Scientist: The site on this aldehyde dehydrogenase from Opitutaceae is mostly helical, and it mixes acidic and basic side chains with patches of hydrocarbon. How does a 69-residue minibinder complement such a varied surface?

The target sequence is: MKTTDTSETIDLLNTLIETCKDGCEGFKTAAADSKDSELQAVFHRYSAQRSDFARELRALVGTLGGDPDKHGSVTGALHRGWINIKAAVSSNEPHAVLAEAERGEDAAVSAYRNASEQIYDPAARDLVSRQFNAVKAAHDQIRDLRDSPRYAKK

The starting binder is: DDEEEERKRGWDAVYRWLYLLPRALRLGADASAELRAEVDRLYERVLAFFRANGLDEQEAAAEELMAQQ

Predicted structure:
């Protein structure tokens, strides 16, 4: 059942902001330590995408009268799906990096799926739907790269 | 594929729980039995998911949120 409660809509958007911040940092870490130039470019692109998404969401929260910076440290920990990225990049194995990115992005996909199912407000729904499609596409590309002949575990 | 599907269902449960929990808290005694049961069921799934995947910070955060109830 979709919500028309502006407060619940703002809470969902703030959740997505935190999810995008986690993804932005995860992809940034993956890019910084990657020795594979093709993967580095992919990771840089997705880090920038998540930064842009967070900015769009913050603007919408402001338009709805909410505070995009209102959240507790406890909720931030719950959204952290990118746990082992530093260990993965240290292994110097592209498959491990892609596997960790795919696992970390499962959280983002689920956060967007939930928000897209709950939001009734047309402006918020349209924005979230567009970003959801992009986040899912990014997740799927990373999974496909992980499993591709070039990067599959030997 | 089964492992990947289970991870997706785990995160789906997390975000559904995060959506319903604040609603139940705001309603307090007025929360329906159905809402309370769903929040409790999701919480059990969320803890099991975090434990199975080594998500220790997330597990601790979930326990703290429910303890405030």
């Amino acid at each position: 059942m979709k919500t028309t409660d502006t407060s619940e809509t703002i809470d969902l958007l703030n959740t997505l902001i935190e999810t995008c911040k986690d993804g932005c940092e995860g992809f940034k870490t993956a890019a910084a330590d990657s020795k594979d130039s093709e993967l580095q470019a992919v990771f840089h692109r997705y880090s920038a995408q998540r930064s842009d998404f967070a900015r769009e969401l913050r603007a919408l929260v402001g338009t709805l009268g909410g505070d995009p910076d209102k959240h507790g440290s406890v909720t931030g920990a719950l959204h952290r799906g990118w746990i082992n990225i530093k260990a993965a990049v240290s292994s110097n194995e592209p498959h491990a990096v892609l596997a960790e990115a795919e696992r970390g992005e499962d959280a983002a996909v689920s956060a967007y799926r939930n928000a897209s199912e709950q939001i009734y407000d047309p402006a918020a729904r349209d924005l979230v739907s567009r970003q959801f499609n992009a986040v899912k596409a990014a997740h799927d590309q990373i999974r496909d790269l992980r499993d591709s002949p070039r990067y599959a575990k030997k | 594929d089964d492992e990947e599907e289970e991870r997706k269902r785990g995160w789906d449960a997390v975000y559904r729980w995060l959506y319903l929990l604040p609603r139940a808290l705001r309603l307090g005694a007025d929360a329906s039995a159905e809402l309370r049961a769903e929040v409790d069921r999701l919480y059990e799934r969320v803890l099991a998911f975090f434990r199975a995947n080594g998500l220790d910070e997330q597990e601790a955060a979930a326990e703290e949120l429910m303890a405030q109830q």

Colleague: We can compare substitutions round by round, each against the best design so far. All the structures and outcomes here are computed, and none is measured. The binder lays its first helix across the site, while its second and third helices approach the target's L78.

Scientist: What does R23->Y do in the binder's first helix?

Colleague: It ranks worse, so the arginine stays. R23 forms a salt bridge with the target's E8, whereas tyrosine finds no lasting contact. The binder's Y19 picks up a hydrogen bond to target Q118, but that apparently cannot make up for the lost charge pair.

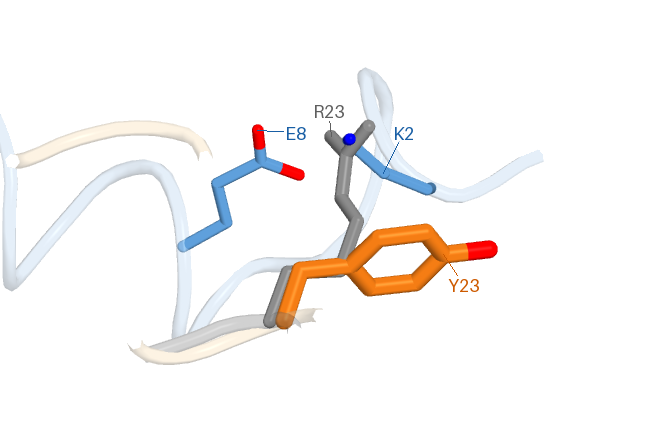
R23->Y beside target K2 and E8, with the old side chain in gray, the new one in orange and target residues in blue. Throughout, dashed lines are the polar contacts of just the one model drawn; a bond that most other predictions lack is treated as absent in the text.

Scientist: And R26->L, one turn along?

Colleague: That is a predicted loss, and it is dropped. R26 also pairs with target E8, and leucine has no charge to offer. The binder's R23 now packs against E8, yet the two rounds suggest that this glutamate is best served by both arginines.

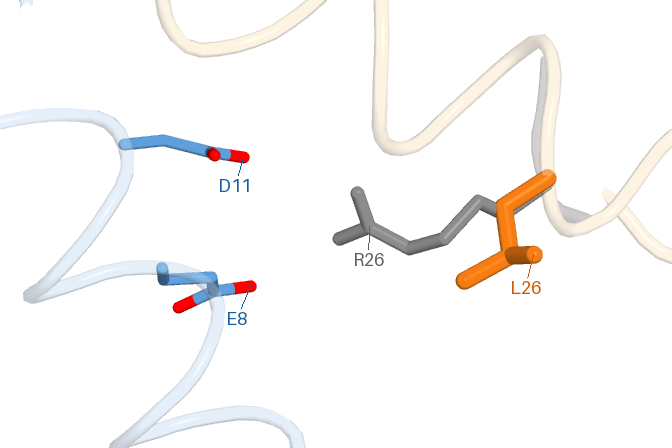
R26->L with target E8 and D11.

Scientist: How does L18->Y fare in the same helix?

Colleague: It scores about level, so leucine remains. L18 only grazes target L78 and H79. Tyrosine packs against target V74, but the binder's W17 and F50 lose their packing on L78, so one hydrophobic contact may simply be traded for others.

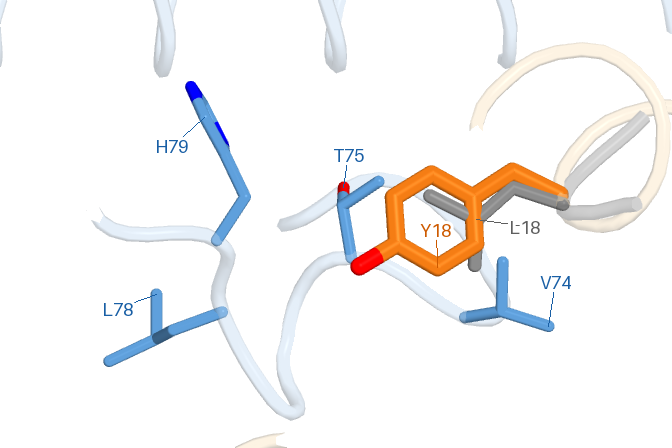
L18->Y among target V74, T75, L78 and H79.

Scientist: What about Y15->W?

Colleague: It ranks far worse and is discarded. The binder's Y15 nestles among the target's T15, H79, A107, S110, A111 and N114, and hydrogen bonds to H79. With tryptophan, no reliable binding arrangement is predicted. I infer that the larger ring is hard to fit into such close surroundings, and it also lacks the tyrosine hydroxyl.

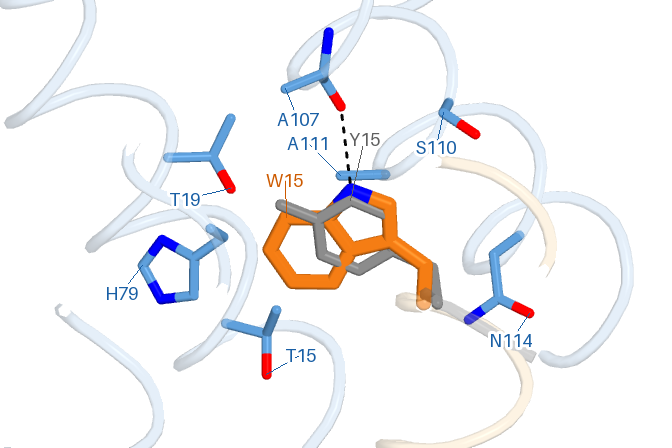
Y15->W with target T15, T19, H79, A107, S110, A111 and N114.

Scientist: What happens with D12->E?

Colleague: Predicted affinity is lower, so aspartate is kept. The binder's D12 makes hydrogen bonds with target S110 and a salt bridge with R113. Glutamate carries the same charge but hardly reaches either partner. Its extra methylene probably moves the carboxylate out of position.

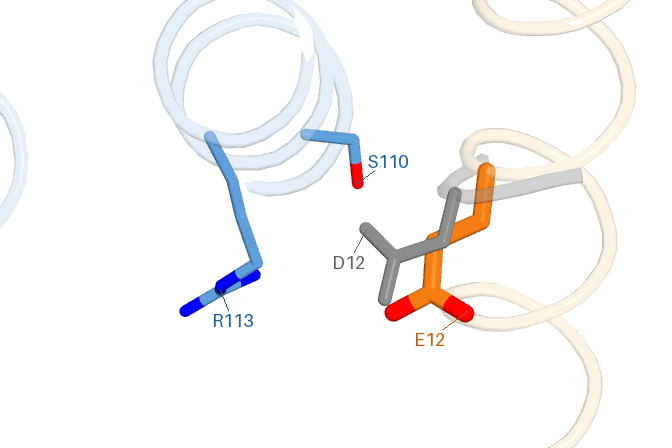
D12->E next to target S110 and R113.

Scientist: And E57->Q, in the third helix?

Colleague: The ranking is essentially unchanged, and E57 stays. Its salt bridge to R80, in a target loop, disappears, and glutamine settles on no other partner. That pair seems to add little, perhaps because water competes well for both charges.

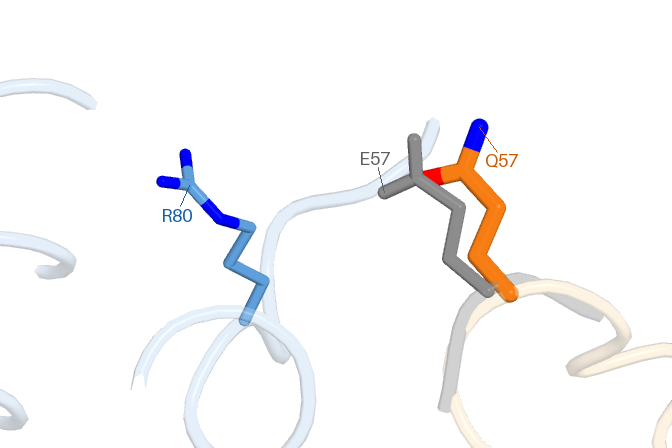
E57->Q with target R80.

Scientist: Where does Y19->K lead?

Colleague: To a large predicted loss, so it is set aside. The binder's Y19 packs against target L12 and Q118 and hydrogen bonds to E8. Lysine could in principle pair with that glutamate, but the complex can no longer be placed with confidence. A flexible, charged chain is probably a poor replacement for a flat ring on this patch.

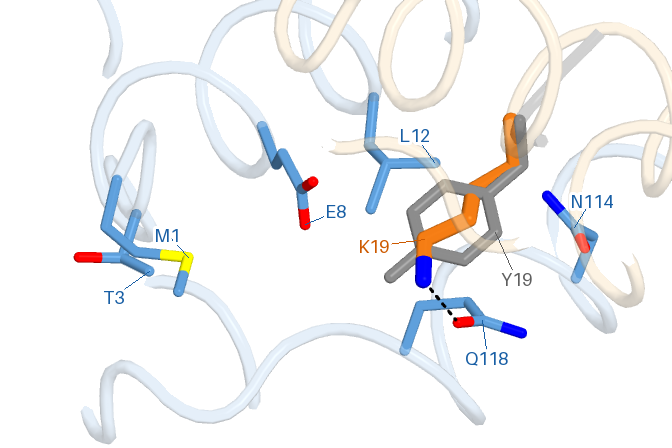
Y19->K with target M1, T3, E8, L12, N114 and Q118.

Scientist: What does W11->T do in the first helix?

Colleague: It scores far below the best design so far, which keeps its tryptophan. W11 lies against target D106 and A107. Threonine gives up that packing and hydrogen bonds to S110, while the binder's E57 and Q58 lose their polar links to target R80. A small polar group seems unable to replace the broad surface of the ring.

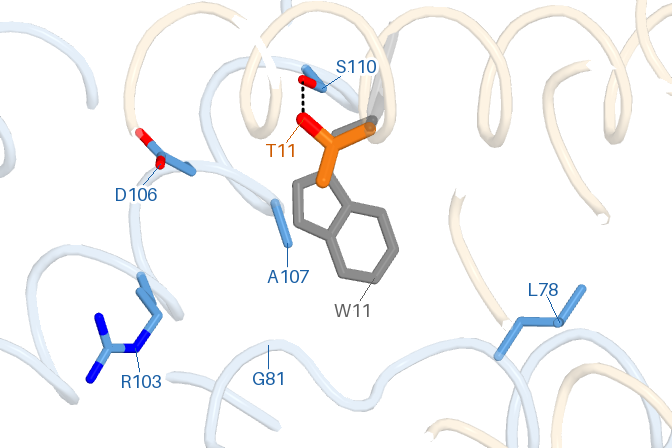
W11->T with target L78, G81, R103, D106, A107 and S110.

Scientist: How about A62->I, in the third helix?

Colleague: It is computed to be about neutral and is not adopted. Alanine just brushes target L78, and isoleucine packs against it. However, the binder's A61 loses its own contact with L78, and its K8 loses a backbone hydrogen bond with target S110, so the changes may cancel.

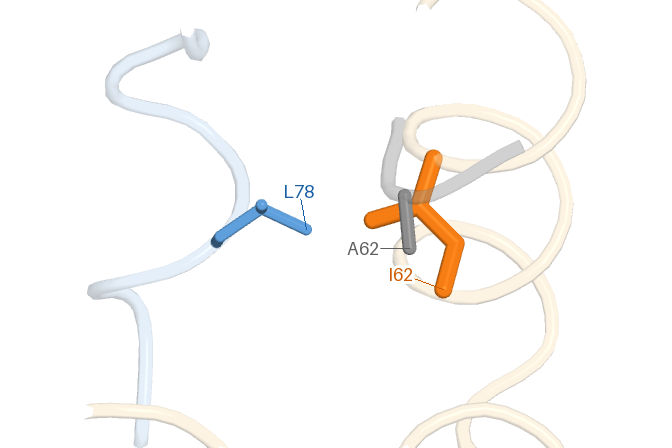
A62->I beside target L78.

Scientist: And A62->Q?

Colleague: That is computed to be strongly unfavorable, so alanine remains. Glutamine holds no contact with the target, the binder's W17 comes off target L78, and its L55 comes off target I83. Since isoleucine is tolerated, size alone is an unlikely cause. A polar amide may sit badly at this hydrophobic edge.

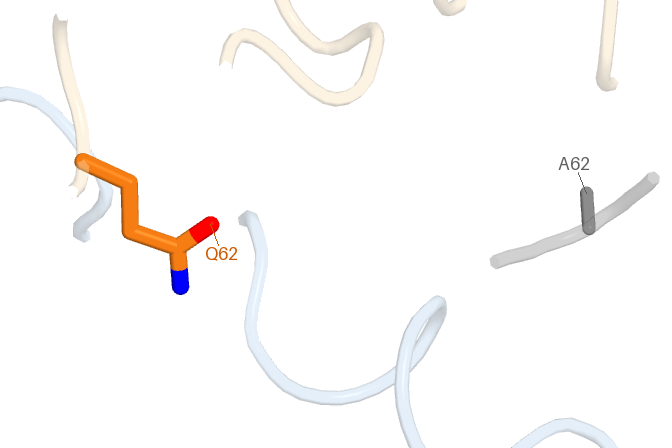
A62->Q with the old binder overlaid on the new pose, where no target residue is near enough to draw.

Scientist: What comes of L55->W, in the loop before the third helix?

Colleague: It ranks better and becomes the best design so far. Leucine packs on target I83, yet tryptophan has no persistent target contact. The binder also loses W17's packing on target L78 and K8's backbone hydrogen bond with target S110. Its K8 moves from near one target arginine, R143, to near another, R113. These contacts do not explain the gain.

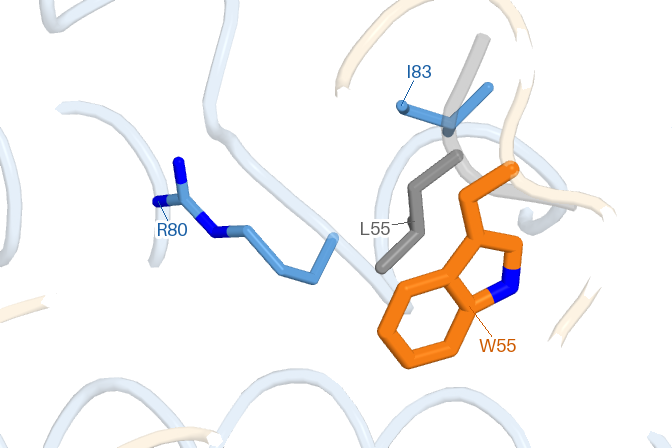
L55->W with target R80 and I83.

Scientist: With W55 carried forward, what does E4->D do?

Colleague: It makes no real difference to the ranking, so E4 stays. Near the start of the first helix, either acid sits close to the target's E102. Shortening the side chain leaves those like charges together.

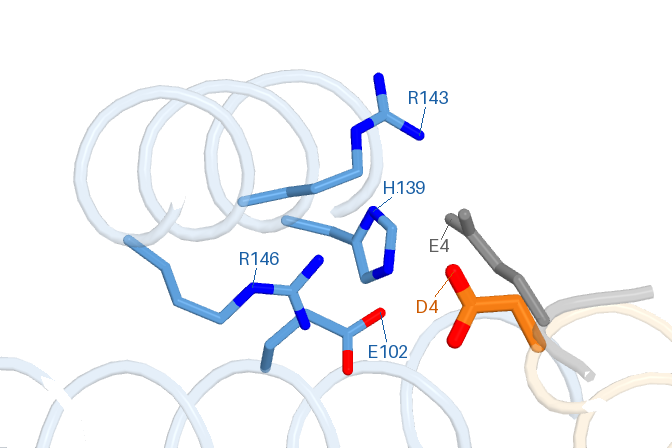
E4->D with target E102, H139, R143 and R146.

Scientist: And D12->V?

Colleague: Predicted affinity is much lower, and the substitution is dropped. Valine can make neither the hydrogen bond to target S110 nor the salt bridge to R113, and it only skims S110. The binder's Y19 and E57 regain polar links to target E8 and R80, but its L18 leaves target L78. Taken with the glutamate round, this suggests that position 12 needs both the charge and the short reach of aspartate.

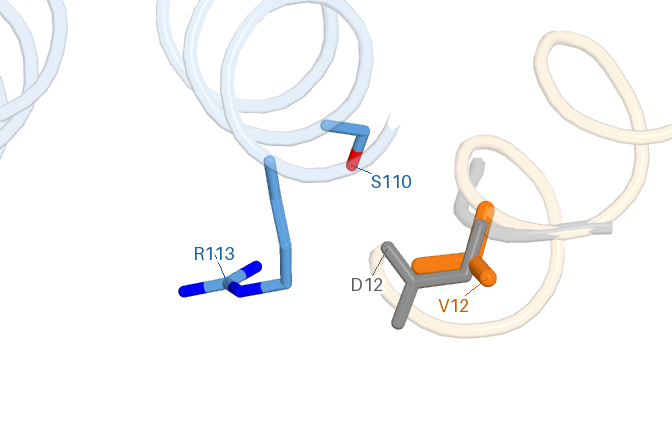
D12->V next to target S110 and R113.

Scientist: How does Y19->F fare?

Colleague: It is a predicted gain, and F19 joins W55 in the best design so far. Going into this round, the binder's Y19 packs on target L12 and Q118 without its original hydrogen bond to E8. Phenylalanine keeps that packing and extends it to target T3 and E8. Set beside the lysine result, this suggests that the ring is what counts and the hydroxyl is dispensable.

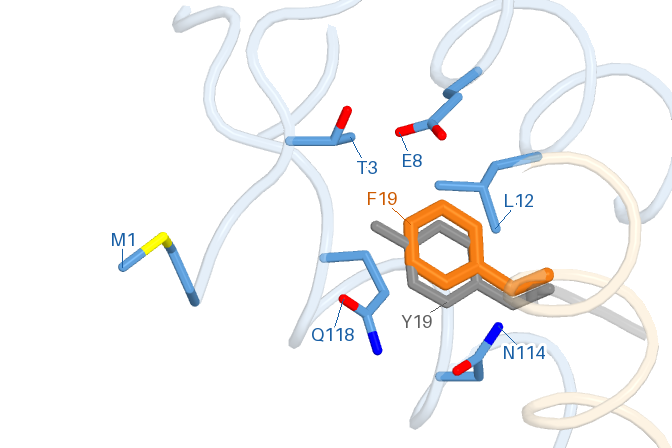
Y19->F with target M1, T3, E8, L12, N114 and Q118.

Scientist: What about L18->G?

Colleague: It scores above the best design so far and is carried forward with F19 and W55. By now the binder's L18 packs on target L78, whereas glycine only grazes V74. The binder's L65 gains packing on L78 and its Q58 on target R80, while its W11, Y15 and F50 lose contacts with target G81, H79 and L78, respectively. Removing the side chain may let the third helix settle against the target. That is tentative, since glycine usually destabilizes a helix and the bulkier tyrosine was neutral earlier.

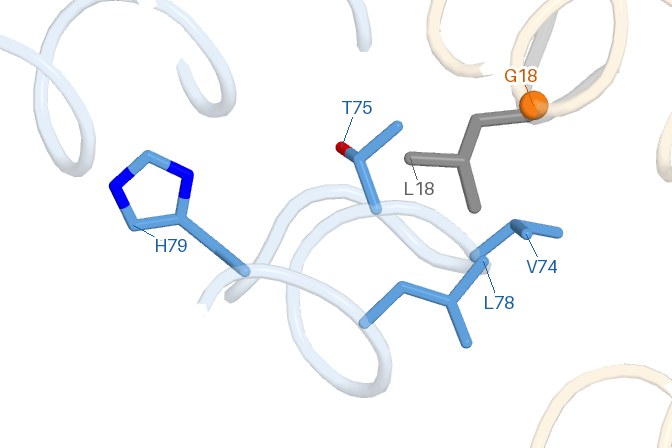
L18->G among target V74, T75, L78 and H79.

Scientist: What is the effect of W11->F?

Colleague: The two rank about equally, and tryptophan is retained. Phenylalanine preserves the packing on target D106 and A107 and adds H79. The binder's V14 and Y15 gain contact with target L78 as its L65 loses it, and the E57 salt bridge to target R80 goes. Given the threonine result, an aromatic face seems to matter more than which ring supplies it.

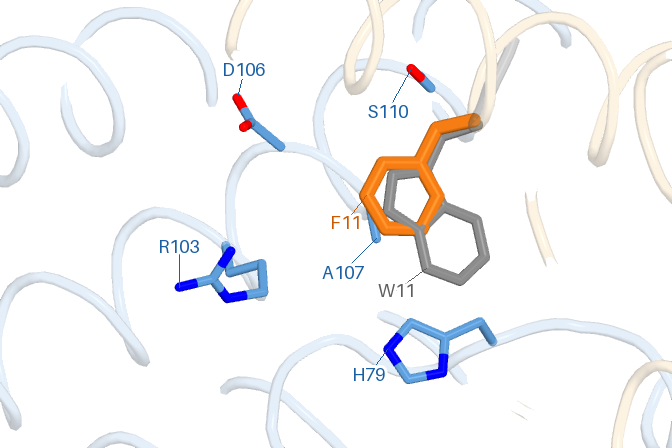
W11->F with target H79, R103, D106, A107 and S110.

Scientist: And F50->Y, in the second helix?

Colleague: There is no clear predicted gain or loss, so F50 stays. Phenylalanine is only in glancing contact with target L78, while tyrosine hydrogen bonds to the backbone of target A77. The binder's W17 and Q58 also pack on A77, and its L65 shifts from target L78 to V74. The new hydrogen bond may do little more than replace one with water.

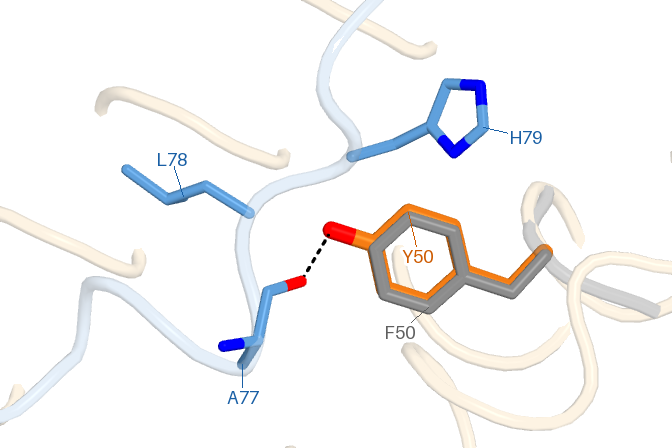
F50->Y with target A77, L78 and H79.

Scientist: Which design comes out best overall?

Colleague: The one carrying L18->G/Y19->F/L55->W. It ranks far better than the start, and its interface is predicted with confidence.

Its sequence is: DDEEEERKRGWDAVYRWGFLLPRALRLGADASAELRAEVDRLYERVLAFFRANGWDEQEAAAEELMAQQ

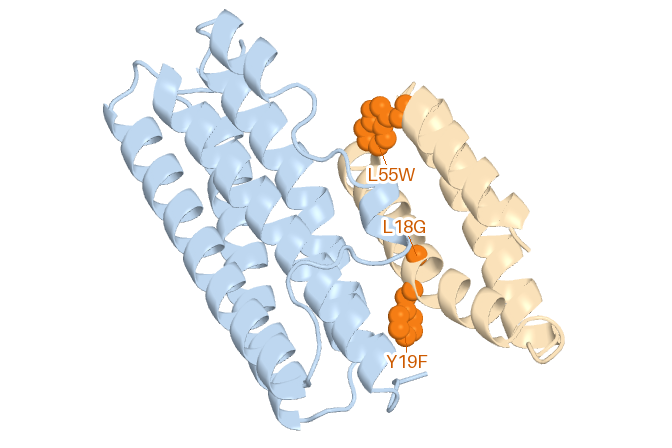
The whole final complex, with the target in pale blue, the binder in pale orange and the side chains that differ from the start as orange spheres.

Scientist: So what does this target want from a binder?

Colleague: The predictions favor a first helix with three aromatic anchors. Binder position 11 takes tryptophan or phenylalanine against target D106 and A107. Position 15 takes tyrosine among target T15, A107, S110, A111 and N114, and position 19 does best with phenylalanine against target T3, E8, L12 and Q118.

Around these rings, they favor aspartate at binder position 12 for target S110 and R113, and arginines at 23 and 26 for target E8. The binder's R7 also pairs with target E102 and D106, though no round tests it. Its W17, Q58 and L65 cover target L78, a region where adding contacts brings no clear benefit. Glycine at 18 and tryptophan at 55 are favored for less certain reasons.

The predictions disfavor threonine at binder position 11, a larger ring at 15, lysine at 19 and glutamine at 62. They also argue against lengthening or neutralizing the acid at 12, and against giving up either arginine that faces the target's E8.